The target was a DUF4222 domain-containing protein from Enterobacterales.

Target sequence: MFDMNDYPCPRQSYKDDRGTLVTIISVEERRVVFMRDGYPYPCIRPMYNFLAKFKKIAEEEGQPSR

Starting antibody Fv, with VH and VL each numbered sequentially: VH: QVQLQESGPGLVKPSETLSLTCTVSGGSISSSIYLWGWIRQPPGKGLEWIGSILGTDYTFYNPSLKSRVTISVDTSKNQFSLKMNSMTAADTAVYYCARIKAQEIDDDDDGSQLFMDYWGQGTLVTVSS VL: QSALTQPPSVSGAPGQRVAISCTGSSASSGDSSPVHWYQQLPRTAPKLLIYGNSKRASGVPDRFSGSQSGTSASLVITGLQPEDEADYFCQSYDTSLKADVFGTGTKVTVL

Predicted complex (target, then binder):
């Protein structure tokens, strides 16, 4: 079942099963564009392929801005 | 179909700055899933990747050229541009613009590598004193 | 200096098989980078032929095939045709140079 919290969004961090960190740049035409830590160029994968390889990193909950 | 066309001067004096523009038709340069790049070929020689841009913000340059190369986008004109400072005779080449796509794969290969699926016709730039 | 090395030329008669090697002078850091191939007909821009080691671009005949093993890749043309006379370039990402690199190029001559 689809959930907006599972949909990649810009600036989110994900990691693969080897612990490689990636940062989402954009999502378009069901493709995820992201930067891999340690790689100097963008990567582009179909959404299903990205979600099969990468898991979202839980973000630390901060205090509300005032 | 996406089409790319280079424009700019064919002759540049040594030490001056090359400025080239690539006009894109049949597609939008503001797409976030394609990169737009420049490649050059000295006469009778091989190809050299100069650099590429994703969107308006993310530039990737060949480290051997990075100190003198700037790539930019004008979304209102559907164009991207190359500036290369301090031109010398060694920079004489045909300059191509290209659309860059990532390989899409569905297995465990590291297949998010970039390739040029559409090329402009090329424009000869001669550096002569 | 790391580069993708190709033989300067290969030749064959119509209908024959030719193979073009593409060899890196330095190994990848344990990750094999896919190799892409371009055909450049005389006095024209390059055109994508093979991507991701072995996938043919749209409209490319199945007599063109590609493969990769380690730091070496190969483009094979079977049933060689006169219109295959061109320069062929491989391309991949070089981790030591941190750049996309093209091979030195191979001229295919049809006898």
């Amino acid at each position: 079942m689809f959930d907006m919290n599972d949909y990649p969004c810009p600036r989110q961090s994900y990691k693969d099963d080897r612990g490689t960190l990636v940062t989402i740049i954009s999502v378009e035409e069901r493709r995820v564009v992201f930067m891999r830590d340690g790689y100097p160029y963008p990567c582009i994968r179909p959404m299903y392929n990205f979600l099969a390889k990468f898991k979202k990193i839980a973000e630390e909950e901060g205090q509300p801005s005032r | 179909q996406v089409q790319l066309q280079e424009s700019g001067p064919g002759l540049v004096k040594p030490s001056e700055t090359l400025s080239l523009t690539c006009t894109v038709s049949g597609g939008s340069i503001s797409s976030s899933i394609y990169l737009w790049g420049w490649i050059r070929q000295p006469p009778g020689k091989g190809l050299e990747w100069i650099g590429s841009i994703l969107g308006t913000d993310y530039t990737f340059y060949n480290p051997s050229l990075k100190s003198r190369v700037t790539i930019s986008v004008d979304t209102s004109k559907n164009q991207f541009s190359l500036k290369m400072n301090s031109m010398t005779a060694a920079d004489t080449a045909v300059y191509y613009c290209a659309r860059i796509k990532a390989q899409e794969i569905d297995d465990d290969d590291d297949g998010s590598q970039l390739f040029m699926d559409y090329w402009g016709q090329g424009t000869l730039v001669t550096v002569s004193s | 200096q790391s580069a993708l090395t190709q033989p300067p030329s290969v030749s064959g008669a119509p209908g024959q098989r030719v193979a073009i090697s593409c060899t890196g002078s330095s190994a990848s850091s344990g990750d094999s980078s896919p190799v892409h191939w371009y055909q450049q007909l005389p006095r024209t821009a390059p055109k994508l032929l093979i991507y991701g080691n072995s996938k043919r671009a749209s409209g490319v005949p199945d007599r063109f095939s590609g493969s990769q093993s380690g730091t070496s890749a190969s483009l094979v043309i079977t049933g060689l045709q006169p219109e295959d006379e061109a320069d062929y370039f491989c391309q991949s990402y070089d981790t030591s140079l941190k750049a996309d690199v093209f091979g030195t190029g191979t001229k295919v001559t049809v006898l």

All structures and binding outcomes here were predicted by a model, and none was measured experimentally.

## Round 1: VH Ser31 and Phe60

Changing VH Ser31 to Asp and VH Phe60 to Arg was predicted to weaken binding, and both edits were dropped. The variant could not be placed reliably on the target. In CDR-H1, Ser31 had hydrogen-bonded to target Glu28, which would probably repel an aspartate. In CDR-H2, Phe60 had rested against target Met35, Pro40, Tyr41 and Pro42, a largely nonpolar patch ill suited to a charge. Either edit could have been responsible.

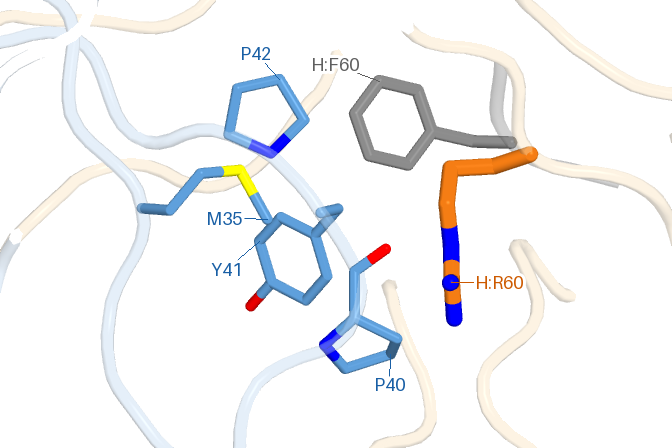
VH Phe60 to Arg, with the variant overlaid on the earlier pose, showing the old side chain in gray, the new in orange, and target Met35, Pro40, Tyr41 and Pro42 in blue. The close-ups each come from a single predicted structure, whose polar contacts are dashed; the text counts only contacts that most of the models share.

## Round 2: VH Leu114

VH Leu114 to Ile left predicted binding about the same and was not kept. Both side chains lay against target Tyr41, so this CDR-H3 position apparently accepted either nonpolar shape.

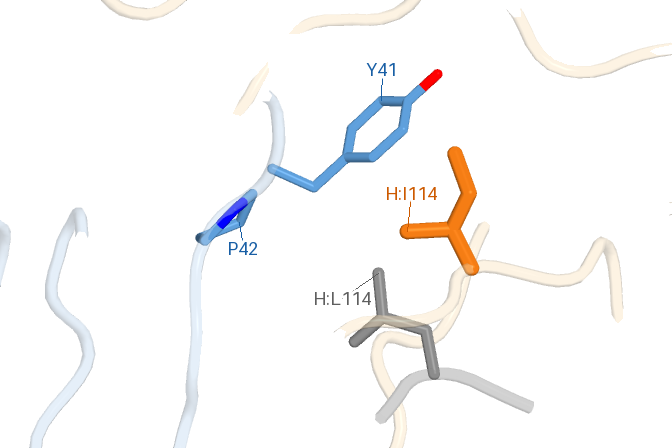
VH Leu114 to Ile, with target Tyr41 and Pro42.

## Round 3: VH Tyr58

With VH Tyr58 changed to Arg, the design was about as likely to bind, by the model, and tyrosine stayed. Arginine preserved this CDR-H2 position's contact with target Ile25, plausibly through its hydrocarbon stem, although VH Phe60 lost contact with target Met35.

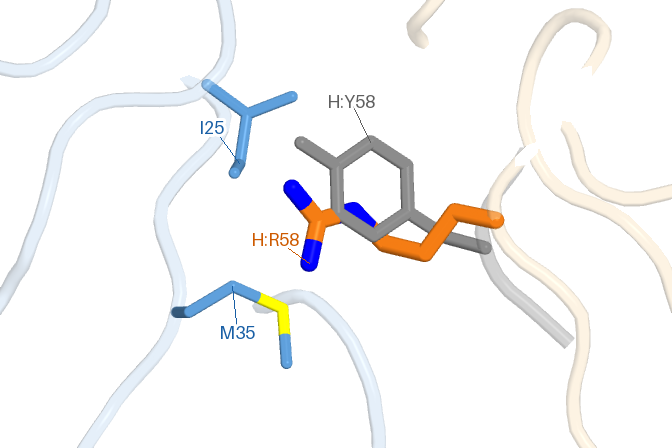
VH Tyr58 to Arg, with target Ile25 and Met35.

## Round 4: VH Asp107

VH Asp107 to Arg made little difference to predicted binding and was set aside. In CDR-H3, the aspartate had only grazed target Asn49 and Lys53, and the arginine was similarly peripheral to target Arg45 and Asn49. Such loose contact may explain why reversing the charge mattered so little.

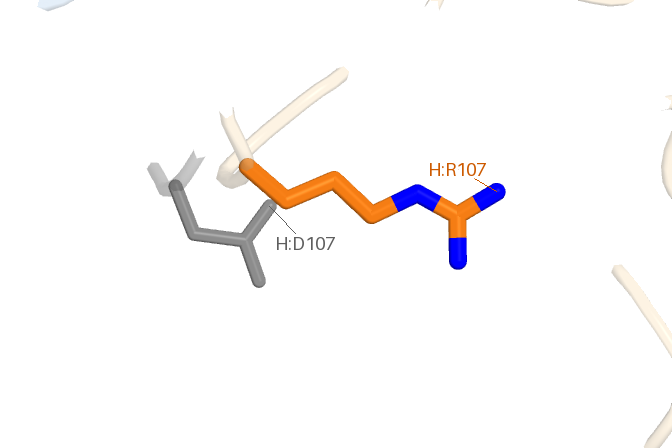
VH Asp107 to Arg, with no target residue near enough to be drawn.

## Round 5: VH Asp106 and Asp108

Together, VH Asp106 to Glu and VH Asp108 to Gln were predicted neither to improve nor to impair binding, and neither was retained. The longer Glu106 turned marginal CDR-H3 contacts into a hydrogen bond with target Tyr48 and a backbone hydrogen bond with target Asn49. Position 108 exchanged a salt bridge with target Lys53 for a backbone hydrogen bond with target Arg45. The gains and the loss may have cancelled.

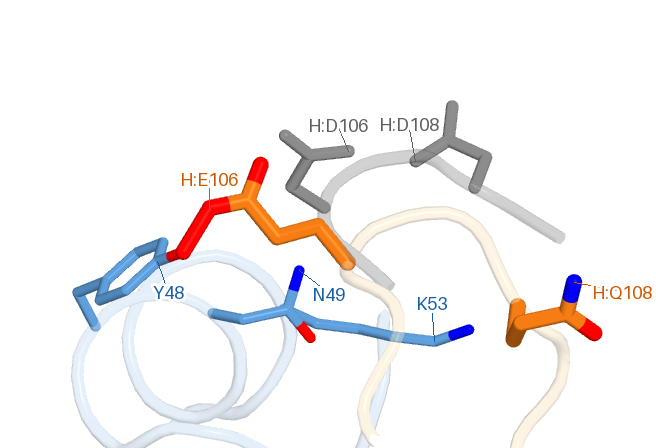
VH Asp106 to Glu and Asp108 to Gln, with target Tyr48, Asn49 and Lys53.

## Round 6: VH Ile105 and Asp108

Pairing VH Ile105 to Thr with VH Asp108 to Gln produced no clear change in predicted binding, so the starting design remained the best design so far. Ile105 had leaned on target Arg45, whereas the smaller, more polar threonine only brushed target Ile44 and Arg45. Gln108 made the same exchange as in round 5, suggesting that its position's salt bridge to target Lys53 was replaceable.

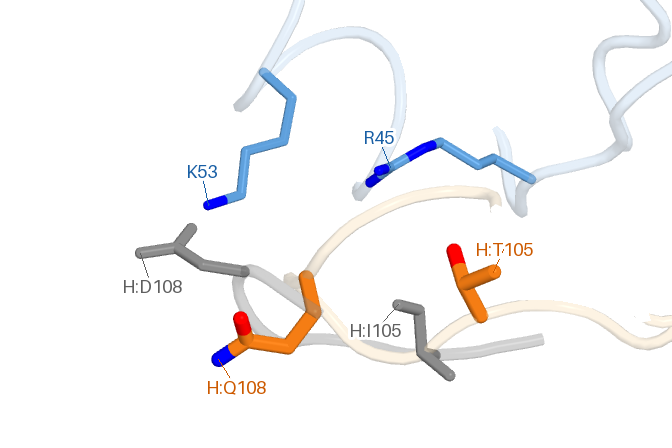
VH Ile105 to Thr and Asp108 to Gln, with target Arg45 and Lys53.

## Round 7: VH Ile33

VH Ile33 to Leu was predicted to strengthen binding and gave a new best design so far. This CDR-H1 residue stayed against target Glu28 and Glu29 but traded contact with target Val33 for target Arg31. Leucine branches farther from the backbone than isoleucine, which may have fitted it better to the hydrocarbon portions of these charged side chains.

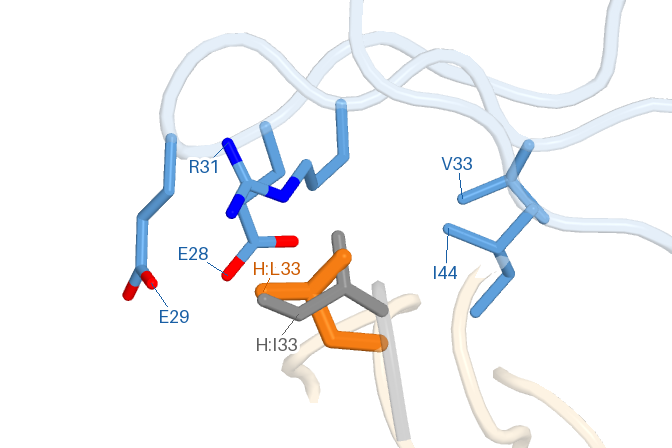
VH Ile33 to Leu, with target Glu28, Glu29, Arg31, Val33 and Ile44.

## Round 8: VH Ser31, Glu104 and Asp108

A variant carrying VH Ser31 to Gly, Glu104 to Gln and Asp108 to Glu was less likely to bind, by the model, and was discarded. Glycine lacked the hydroxyl to hydrogen-bond with target Glu28. Neutral Gln104, in CDR-H3, lost the salt bridge to target Arg31 and firm contact with target Pro46. Glu108 kept its charge but not the salt bridge to target Lys53.

Elsewhere, VH Asp110 came close to the like-charged target Asp16, while new hydrogen bonds formed with target Tyr41 and Pro42. The polar losses probably outweighed these gains, but no single edit could be blamed.

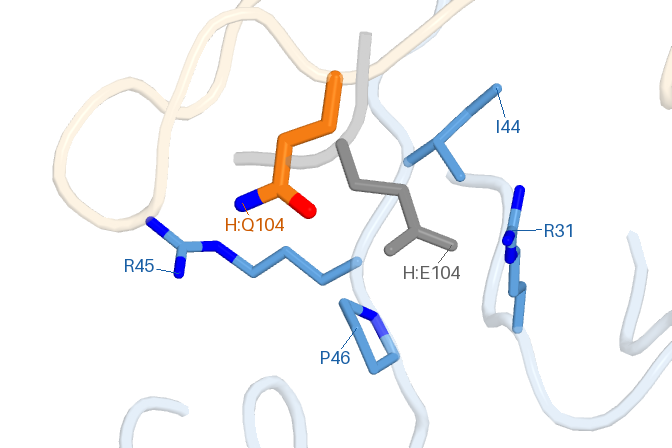
VH Glu104 to Gln, with target Arg31, Ile44, Arg45 and Pro46.

## Round 9: VL Tyr93 and Asp100

VL Tyr93 to Thr with VL Asp100 to Gln was predicted to improve binding, and both CDR-L3 edits were carried forward. Threonine kept the contact with target Tyr41 but gave up target Pro40. Gln100 just reached target Tyr41, whereas the aspartate had had no consistent partner.

These local changes did not explain the gain, which may have come from CDR-H3 settling differently. VH Asp107 gained a hydrogen bond to target Asn49 and VH Ser112 one to the backbone of target Pro42, while VH Glu104 ceased resting on target Arg31 and Pro46.

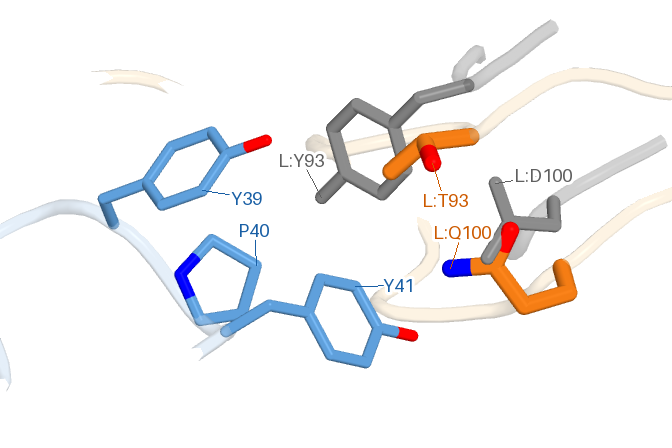
VL Tyr93 to Thr and Asp100 to Gln, with target Tyr39, Pro40 and Tyr41.

## Round 10: VH Glu104

Predicted binding was essentially unchanged by VH Glu104 to Tyr, and the edit was not adopted. The glutamate had by now formed a salt bridge with target Arg45. Tyrosine instead spread across target Ile44, Arg45, Pro46 and Asn49 and hydrogen-bonded to Asn49, so broader contact may have offset the lost charge pair. VH Asp110 also gained a salt bridge to target Lys53, and VH Ser112 lost its bond to target Pro42.

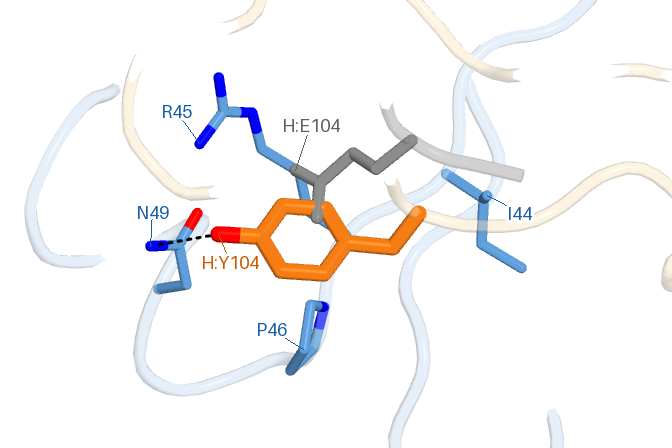
VH Glu104 to Tyr, with target Ile44, Arg45, Pro46 and Asn49.

## Round 11: VH Tyr58, Glu104 and Asp109

Combining VH Tyr58 to Arg, Glu104 to Tyr and Asp109 to Ser made the design more likely to bind, by the model, and it became the best design so far. Arg58 stayed against target Ile25, and Tyr104 covered target Arg45, Pro46 and Asn49, again hydrogen-bonding to Asn49. In CDR-H3, Ser109 made a backbone hydrogen bond with target Arg45, which the aspartate had only skimmed.

VH Asp107 swapped its backbone hydrogen bond with target Arg45 for a salt bridge, and VH Asp110 paired with target Arg18. VH Ser112 lost its bond to target Pro42 but met target Cys43. Fewer acidic residues may have let the remaining ones pair better. Arg58 and Tyr104 had each been neutral alone, but Ser109 was not tested separately, so the gain belonged to the combination.

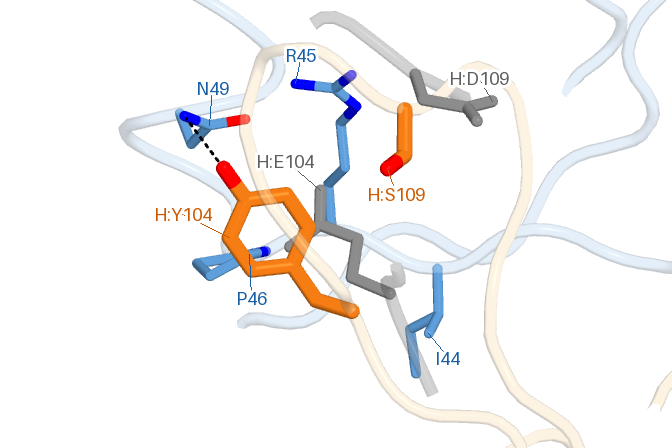
VH Glu104 to Tyr and Asp109 to Ser, with target Ile44, Arg45, Pro46 and Asn49.

## Round 12: VH Ser31 and Leu33, VL Ala99

VH Ser31 to Trp, VH Leu33 to Ile and VL Ala99 to Tyr were together predicted to impair binding severely, and all were rejected. Trp31 lost the hydrogen bond to target Glu28 and found no stable partner. Ile33 lay on target Val33 and Ile44 instead of Glu28, Glu29 and Arg31. In CDR-L3, Tyr99 lost the backbone hydrogen bond that alanine had made with target Tyr41.

VH Ser32 also lost its backbone bond to target Glu28, VH Leu54 left target Ile25, and other nonpolar contacts were rearranged. The bulky replacements may have displaced the binder, though their separate effects were unresolved.

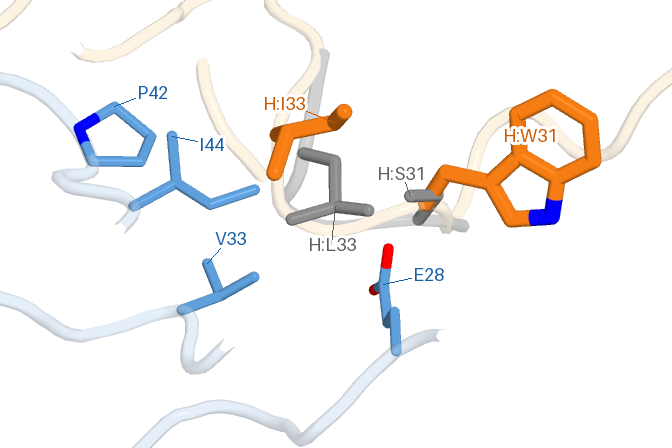
VH Leu33 to Ile and Ser31 to Trp, with the earlier binder overlaid on the new pose, beside target Glu28, Val33, Pro42 and Ile44.

## Round 13: VH Ala102

The model predicted stronger binding for VH Ala102 to Ile, which was carried forward. The small CDR-H3 alanine had scarcely reached target Ile44, while isoleucine nestled against target Pro42, Cys43 and Ile44. It probably filled spare room over this nonpolar stretch.

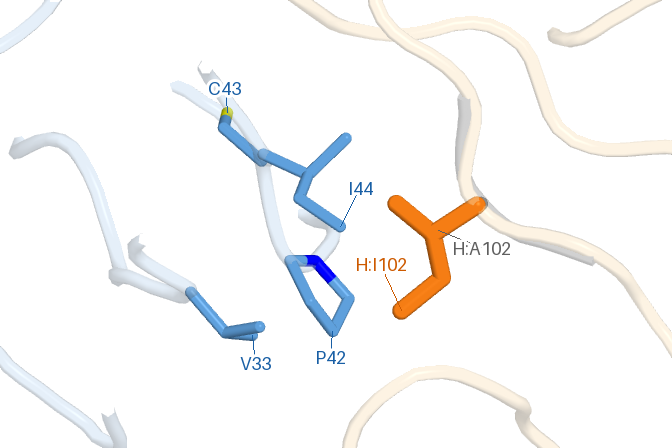
VH Ala102 to Ile, with target Val33, Pro42, Cys43 and Ile44.

## Round 14: VH Arg58

Reverting VH Arg58 to Tyr had little effect on predicted binding, so arginine stayed. Tyrosine retained contact with target Ile25 but not Met35, and VH Ser109 and Ser112 lost backbone hydrogen bonds with target Arg45 and Tyr39, respectively. As in round 3, either side chain appeared adequate.

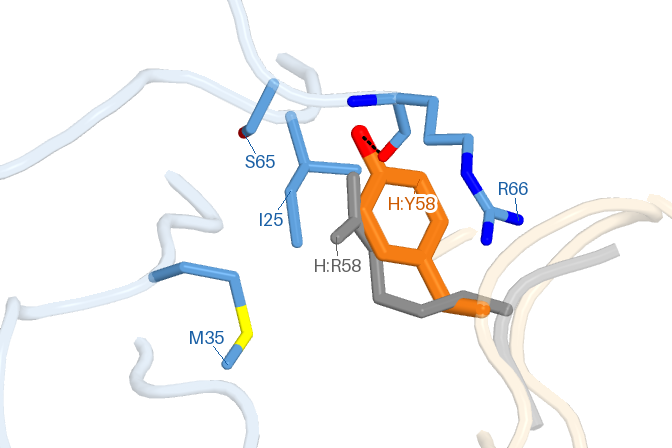
VH Arg58 to Tyr, with target Ile25, Met35, Ser65 and Arg66.

## Round 15: VH Leu33, Ser109 and Ser112

With VH Leu33 to Gly, Ser109 to Ala and Ser112 to Tyr, the design was far less likely to bind, by the model, and the edits were discarded. The model found no dependable binding arrangement. Glycine removed the side chain that had met target Glu28, Glu29 and Arg31. Ser109 had bonded to target Arg45 through the backbone, which alanine could in principle preserve. In CDR-H3, Ser112 had sat against target Cys43 and hydrogen-bonded with target Tyr39 and the Ile44 backbone, possibly leaving no room for tyrosine. The individual contributions were unknown.

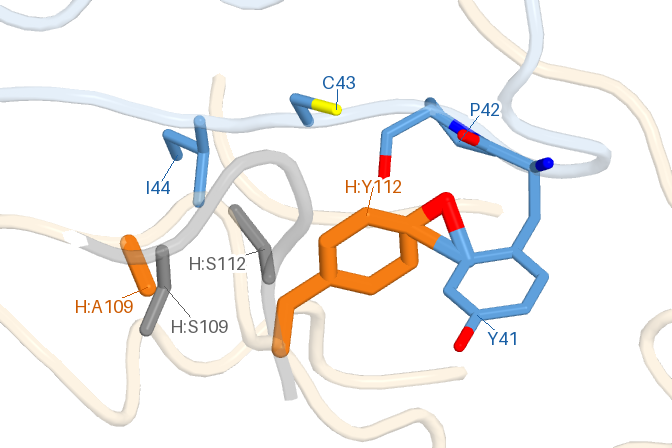
VH Ser112 to Tyr and Ser109 to Ala, with target Tyr41, Pro42, Cys43 and Ile44.

## The resulting design and its interface

The best design overall came from round 13 and was far more likely to bind than the starting design, by the model, with a confidently predicted interface. It carried VH Leu33, Arg58, Ile102, Tyr104 and Ser109, and VL Thr93 and Gln100.

Final sequence: VH: QVQLQESGPGLVKPSETLSLTCTVSGGSISSSLYLWGWIRQPPGKGLEWIGSILGTDRTFYNPSLKSRVTISVDTSKNQFSLKMNSMTAADTAVYYCARIKIQYIDDDSDGSQLFMDYWGQGTLVTVSS VL: QSALTQPPSVSGAPGQRVAISCTGSSASSGDSSPVHWYQQLPRTAPKLLIYGNSKRASGVPDRFSGSQSGTSASLVITGLQPEDEADYFCQSTDTSLKAQVFGTGTKVTVL

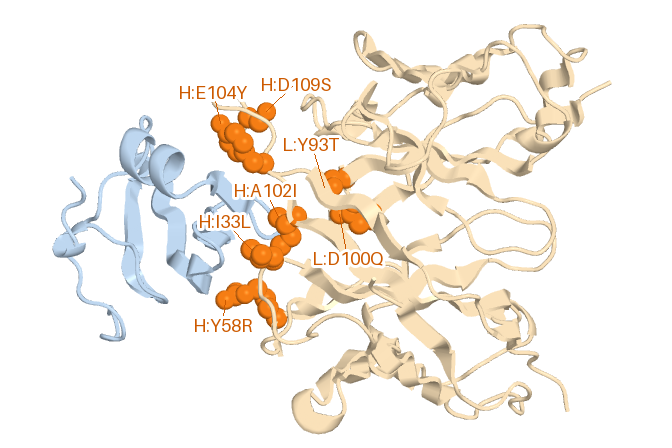
The final complex, with the target in pale blue, the binder in pale orange, and side chains that differ from the start as orange spheres.

The predictions favored nonpolar cover over target Tyr41 to Ile44, supplied by VH Leu35, Leu54, Phe60, Ile102 and Leu114, with VL Thr93 and Ala99 also meeting Tyr41. Around target Glu28, they favored the small hydrogen-bonding VH Ser31 and Ser32, with leucine at VH 33. Only VH Leu33 and Ile102 improved predicted binding as single edits.

Near target Arg45 and Asn49, the favored CDR-H3 combined Tyr104 with small polar residues at 109 and 112. Its Asp107 paired with target Arg45 and Lys53, and its Asp110 with target Arg18 and Arg36, although several other acidic residues in the loop were replaceable. VH 58 accepted tyrosine or arginine, and VH 114 leucine or isoleucine.

The predictions argued against replacing VH Ser31, removing the VH Leu33 side chain, placing a charge at VH 60, or adding bulk at VH 112 or VL 99. Each of these cautions rested on edits tested only in combination.